A phenylalanine sits on a helical stretch of the target, a cadherin domain of Protocadherin-10, amid strands and loops that mix oily and polar side chains. The binder is a helical miniprotein of 93 residues. Nothing here has been measured: all structures and changes in binding are computed.

Target sequence: SQPVYDVYVTENNVPGAYIYAVSATDRDEGANAQLAYSILECQIQGMSVFTYVSINSENGYLYALRSFDYEQLKDFSFQVEARDAGSPQALAGNATVNILIVDQNDNAPAI

Starting binder: NLLARRRLERRILRAGLRTIRLVINRLEELEREAERFPKVLEIVSIIRESATAILKRAKERANDPDAASQAKNHARNFLKAAAFASRLVKRAQ

A model of the two together, with the target as the first chain:
């Protein structure tokens, strides 16, 4: 079955910050241990997922590309694929990543 | 050779940072082209603001062990975001 990651990100995060590492662990036998990660295109609120998150193709680290606001966006999902670098065009797997925005509860009227 | 590796990593880092700056410049051009299309302008501006924040953070983290790899990967992802933004602006015109 396809893995699903639930990733919690507190709103008002710093753009560019690391948020999570996905891992498509193959059996690590021999030369087939290297994987290349990529995000599959999809749209979030009518905008490309590539405006929301990025992934390091070498290690699966995810980064937020913007500061999220819980009132505007409570969650979103996308797929990550991993391909085996030792076998051209071999798909090692897909995973679903659910980003869940956490309310900071910082709207207190302390103006 | 450690000296050669450090020099290569610095070149990769500088190229990544330069690419992100070029993306920002391109997005600023796209913002001007999109000024009559408020929803498109908003999307392009969000991408530009994100690229600007990431460039600033990458410069602050230039001495991190992974700085070159991170800059290279951010640059690649922002090139994809700029291509999306360019297509969006062209469809609006």
């Amino acid at each position: 079955s396809q893995p699903v990651y639930d990733v919690y990100v507190t709103e008002n995060n710093v753009p560019g910050a690391y948020i999570y590492a996905v891992s498509a662990t193959d059996r690590d036998e021999g030369a087939n241990a290297q994987l290349a990660y990529s995000i599959l295109e999809c749209q979030i609120q009518g905008m490309s997922v590539f405006t929301y998150v990025s992934i390091n193709s070498e290690n699966g680290y995810l980064y937020a590309l913007r500061s999220f606001d819980y009132e505007q966006l409570k969650d979103f999902s996308f797929q990550v694929e991993a391909r085996d670098a030792g076998s051209p065009q071999a798909l090692a797997g897909n995973a679903t990543v659910n980003i869940l925005i956490v309310d900071q509860n910082d709207n207190a009227p302390a103006i | 050779n450690l000296l050669a590796r450090r020099r290569l990593e610095r070149r990769i880092l500088r190229a990544g940072l330069r690419t992100i700056r070029l993306v920002i410049n391109r997005l600023e051009e796209l913002e001007r082209e999109a000024e009559r299309f408020p929803k498109v302008l908003e999307i392009v501006s969000i991408i530009r603001e994100s690229a600007t924040a990431i460039l600033k953070r990458a410069k602050e983290r230039a001495n991190d062990p992974d700085a070159a790899s991170q800059a290279k990967n951010h640059a690649r992802n922002f090139l994809k975001a700029a291509a999306f933004a360019s297509r969006l602006v062209k469809r609006a015109q």

Each variant is made from and compared with the reference, the best design so far. Residues belong to the binder unless marked as the target's.

The first variant combines S50→A in helix 2 with F84→W in helix 3. The starting binder has no reliable placement on the target, so neither residue has assignable contacts. Predicted binding stays equally poor, and the placement remains uncertain.

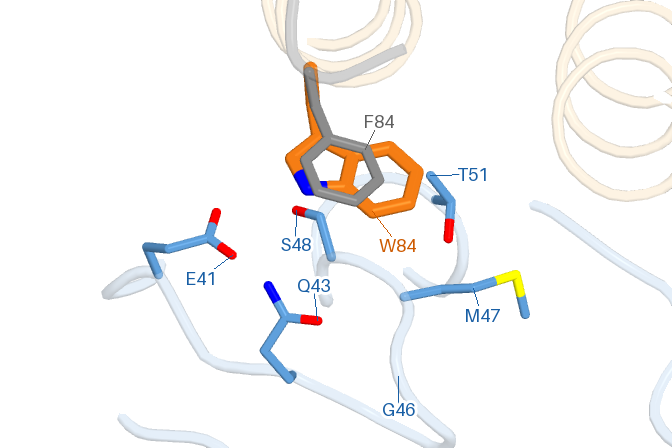
F84→W near target E41, Q43, G46, M47, S48 and T51, with the old side chain gray, the new one orange and target residues blue. Dashes in these pictures mark polar contacts in a single prediction; the text goes by what most predictions agree on, which may be fewer bonds.

S69→N enlarges a polar side chain in helix 3, again without known partners. Modelled binding is no better, and no dependable complex emerges to interpret.

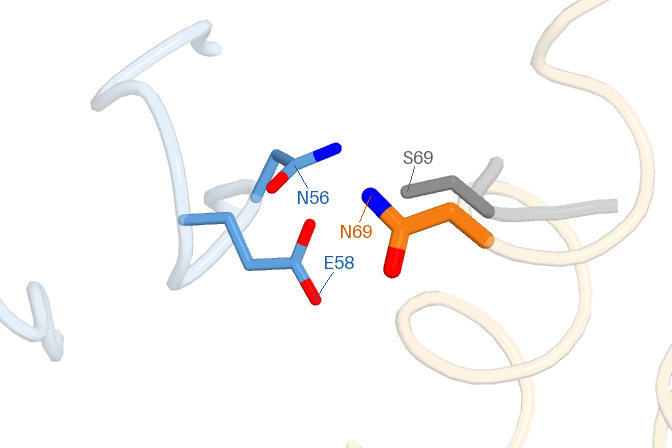
S69→N beside target N56 and E58.

R57→L exchanges a charged residue of helix 2, its contacts also undefined, for a hydrophobic one. The prediction is just as poor, and the starting binder remains the reference.

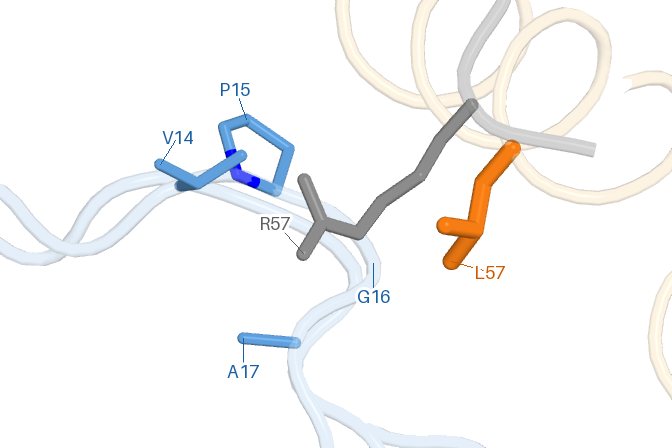
R57→L beside target V14, P15, G16 and A17.

N77→T replaces an asparagine of unknown contacts in helix 3. This is predicted to strengthen binding greatly, and the variant becomes the reference. The binder now adopts a defined position, with T77 resting against target F50 and S54 and hydrogen-bonding to the latter. Threonine probably suits this mixed surface because it offers a methyl group to the ring and a hydroxyl to the serine.

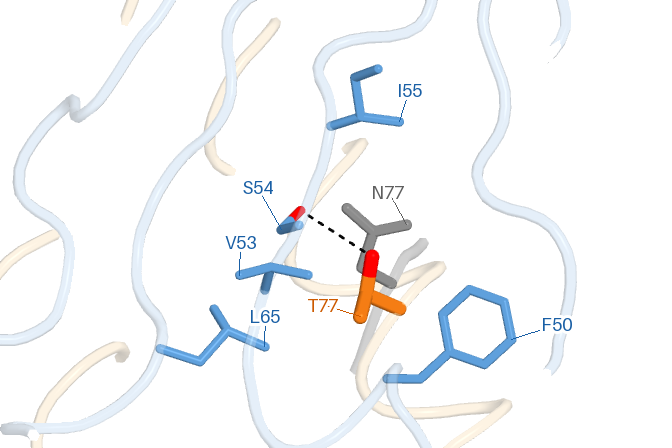
N77→T among target F50, V53, S54, I55 and L65.

S69→H alters a serine that now hydrogen-bonds to target N56. Binding is predicted to weaken. Histidine lies against target E58 instead, and the hydrogen bonds from S50 to target L65 and from N73 to target S57 disappear. The ring may be too large to reproduce serine's close polar contact.

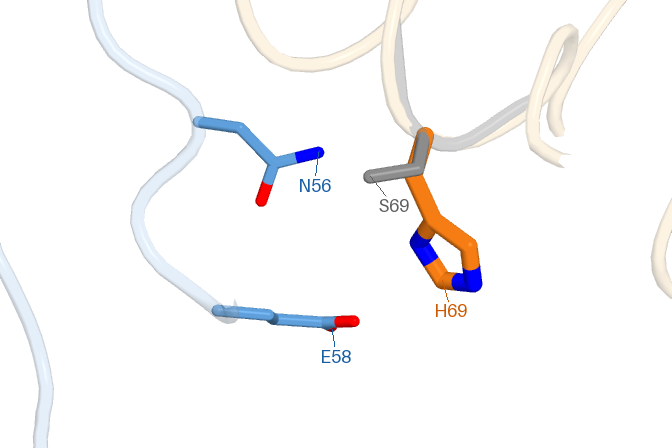
S69→H beside target N56 and E58.

S69→A removes the hydroxyl that bonds to target N56. The mutation is expected to weaken binding. Alanine only grazes that asparagine, and N73 again loses its bond to target S57, although packing grows elsewhere. Since both a larger and a smaller residue fall short, the hydroxyl itself seems useful.

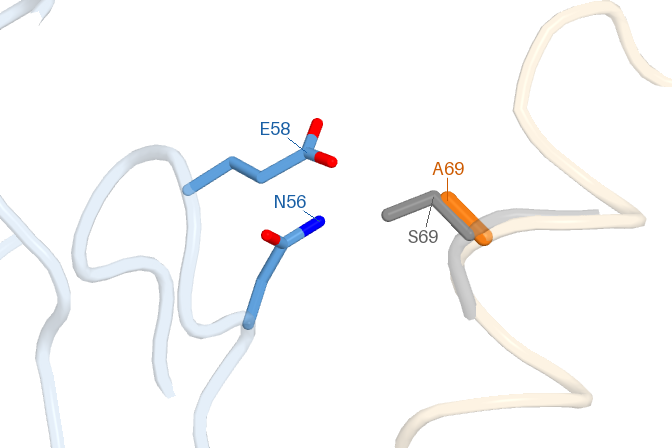
S69→A beside target N56 and E58.

I43→F puts an aromatic ring where helix 2 meets target M47. Weaker binding is predicted. Phenylalanine reaches both target M47 and T51, but F84 loses touch with that methionine, and S50 and N73 lose hydrogen bonds. The extra bulk may gain local contact at its neighbours' expense.

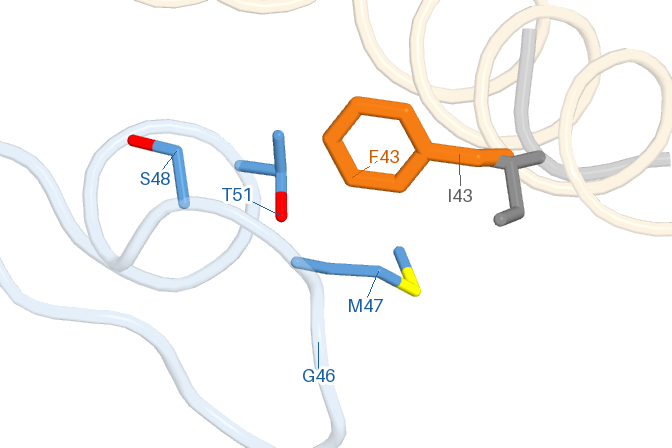
I43→F near target G46, M47, S48 and T51.

S50→W and A53→M enlarge two residues of helix 2: the serine bonds to the backbone of target L65, and the alanine touches target P15. Together they are predicted to weaken binding severely, and the binder can no longer be placed reliably. Crowding is plausible, though neither mutation can be blamed alone.

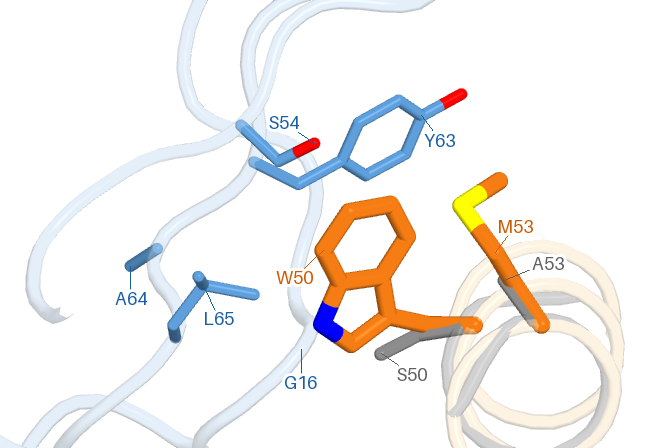
S50→W and A53→M, with the old binder laid onto the new pose, near target G16, S54, Y63, A64 and L65.

I43→K and F84→W change two residues that contact target M47, with F84 also touching target S48. The pair is predicted to strengthen binding greatly, and both join T77 in the reference. K43 keeps the methionine contact and hydrogen-bonds to the backbone of target G46, while W84 spreads across target G46, M47 and S48. Lysine's polar-tipped hydrocarbon chain and tryptophan's broad ring plausibly complement this loop, but their shares cannot be separated. F84→W brought no gain alongside S50→A earlier, perhaps because that binder lacked T77.

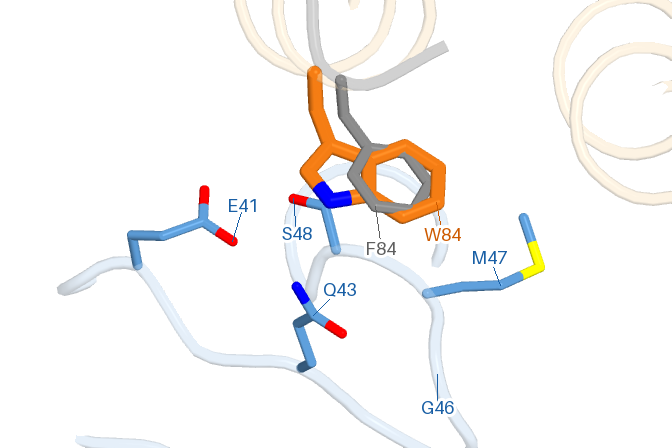
F84→W near target E41, Q43, G46, M47 and S48.

K43→L replaces the lysine that engages target G46 and M47. Predicted binding weakens. Leucine still touches the methionine but cannot bond to the backbone, and H74 and T77 lose contact with target L65. Hydrophobic contact alone appears to serve this position less well.

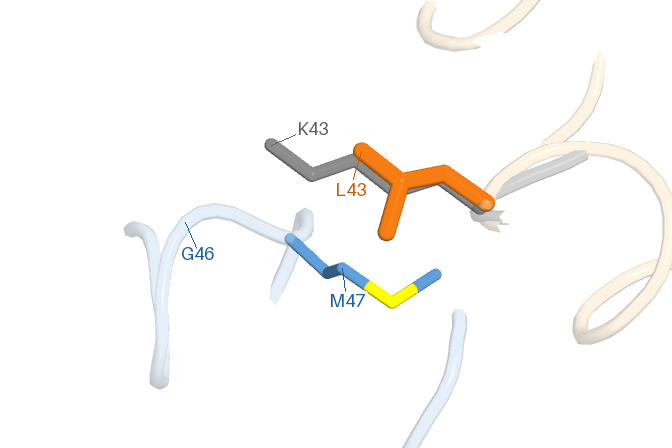
K43→L beside target G46 and M47.

S50→L changes the serine bonded to the backbone of target L65. Modelled binding is essentially unchanged, so the reference keeps serine. Leucine settles against target T51 and R66, while R57 and H74 gain bonds to the target backbone and some packing is lost elsewhere. These gains and losses seem to cancel.

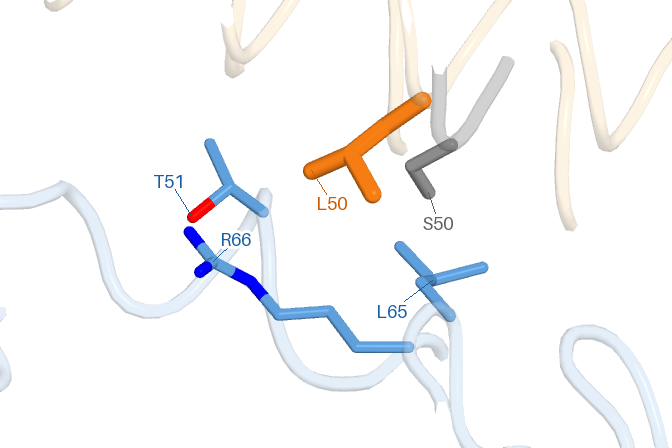
S50→L among target T51, L65 and R66.

S50→D alters the same serine, together with N73→Q at a residue touching target N56. The combination is predicted to weaken binding sharply. Yet D50 forms a salt bridge with target R66, and Q73 hydrogen-bonds along target S54, I55 and S57. The lost salt bridge between K72 and target E58, or the cost of burying aspartate, may contribute, but the contacts do not explain so large a drop.

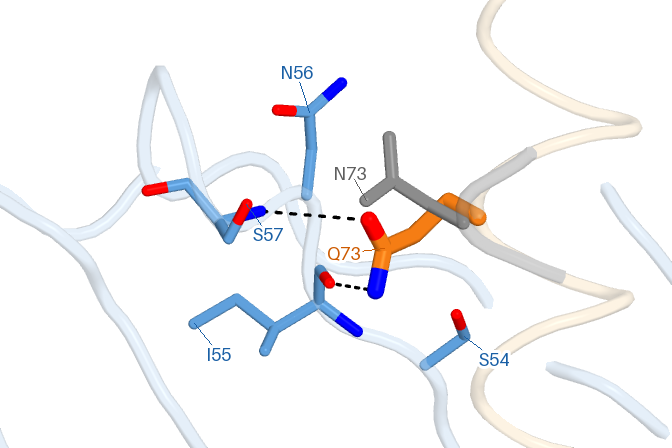
N73→Q beside target S54, I55, N56 and S57.

W84→N shrinks the residue covering target G46, M47 and S48. The expected result is weaker binding. Asparagine hydrogen-bonds to target E41 and S48 but gives up the glycine and methionine, suggesting that broad coverage is worth more here than added polar bonds.

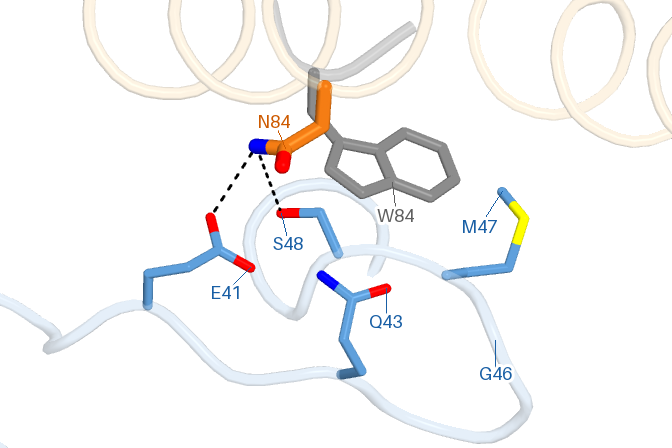
W84→N near target E41, Q43, G46, M47 and S48.

R57→W replaces an arginine lying along target V14 and G16. This is predicted to weaken binding. Tryptophan meets target P15 and G16, and the salt bridge from K72 to target E58 is lost. A flexible side chain may follow this loop better than a rigid ring.

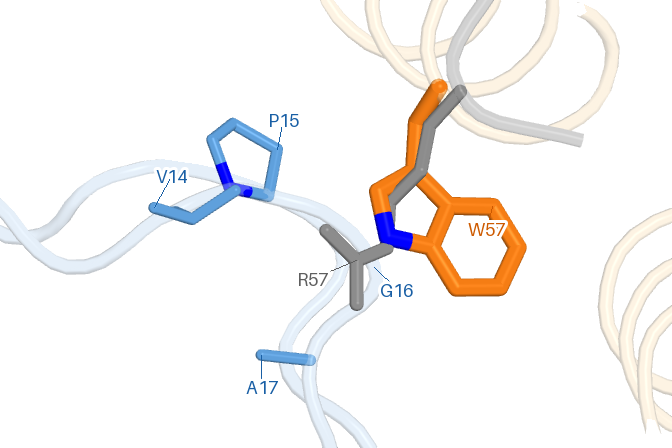
R57→W beside target V14, P15, G16 and A17.

I54→Y changes a residue nestled against target P15 and L65. Modelled binding weakens greatly. Tyrosine merely brushes target G16, and H74 loses its contacts with target S54 and L65, despite new hydrogen bonds elsewhere. The ring probably cannot fit the hydrophobic space that isoleucine fills.

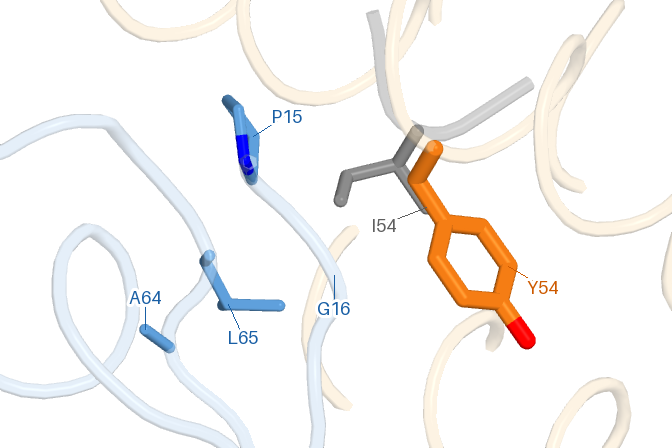
I54→Y near target P15, G16, A64 and L65.

F78→L and K80→R alter helix 3 residues that touch target L65 and F50, respectively. The variant is predicted to weaken binding. R80 retains the phenylalanine contact, whereas L78 has no lasting partner, and K72 and H74 lose polar interactions. Leucine's shorter reach is a possible cause, but neither mutation is tested alone.

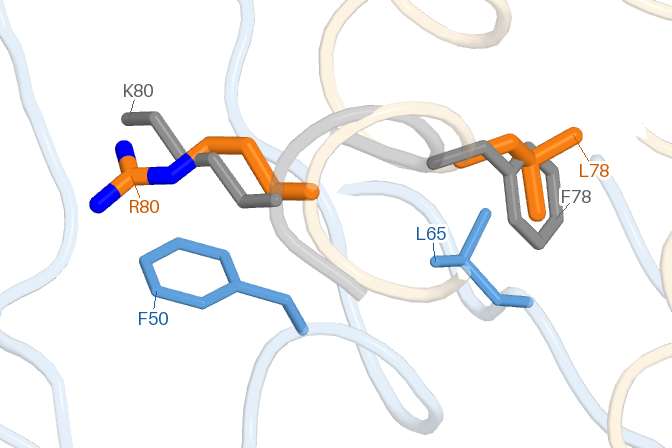
F78→L and K80→R near target F50 and L65.

I47→V trims one carbon from a helix 2 residue touching target M47 and T51. It is predicted to strengthen binding slightly and is kept. Valine retains only the threonine contact, and W84 now reaches that threonine too. The smaller side chain may leave the tryptophan room to settle, though so modest a gain supports only a tentative explanation.

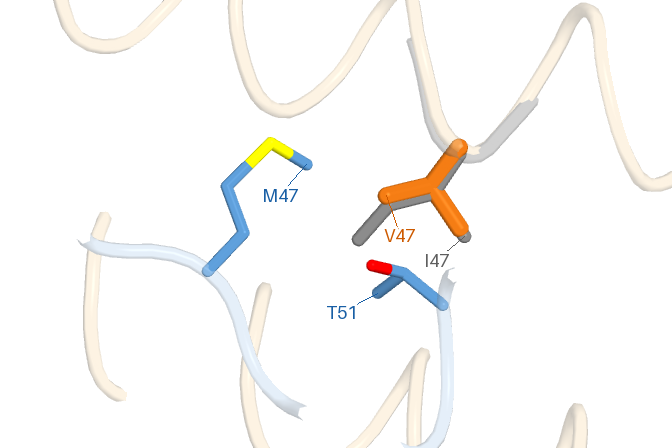
I47→V beside target M47 and T51.

The best design of the series carries I43→K, I47→V, N77→T and F84→W. Its interface is modelled with confidence, and it is predicted to bind far more strongly than the starting binder.

Final binder: NLLARRRLERRILRAGLRTIRLVINRLEELEREAERFPKVLEKVSIVRESATAILKRAKERANDPDAASQAKNHARTFLKAAAWASRLVKRAQ

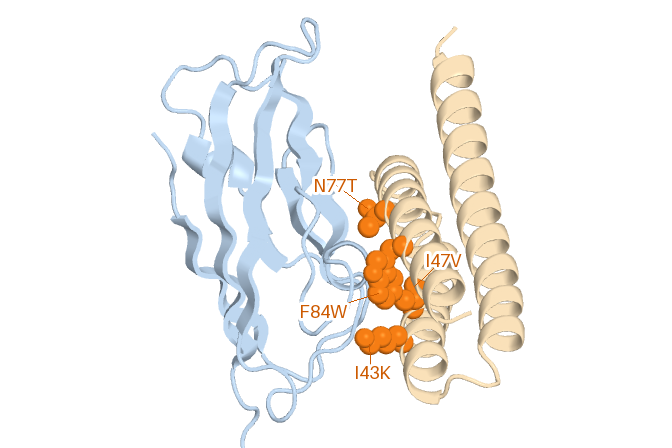
The final complex, with the target pale blue, the binder pale orange and side chains that differ from the start as orange spheres.

For this target, the predictions favor two helices laid across target F50, L65 and the surrounding loops. The clearest preference is threonine at binder position 77, compact and able to meet both target F50 and S54. At the target's M47 loop, they favor a broad aromatic residue at 84, valine by a small margin at 47, and lysine at 43, although its bond to target G46 is not evident in the final model. Position 54 suits a branched aliphatic residue against target P15 and L65, position 57 a flexible arginine, and position 69 a small hydroxyl facing target N56. H74 and F78 also cover target L65, though their individual contributions are untested.

The predictions disfavor aromatic replacements at 43, 54, 57 and 69, and a small polar residue at 84. Position 50 accepts serine or leucine, while the paired mutations that put tryptophan or aspartate there fare badly. Extra hydrogen bonds or salt bridges do not guarantee stronger predicted binding, particularly when existing contacts are lost along the way.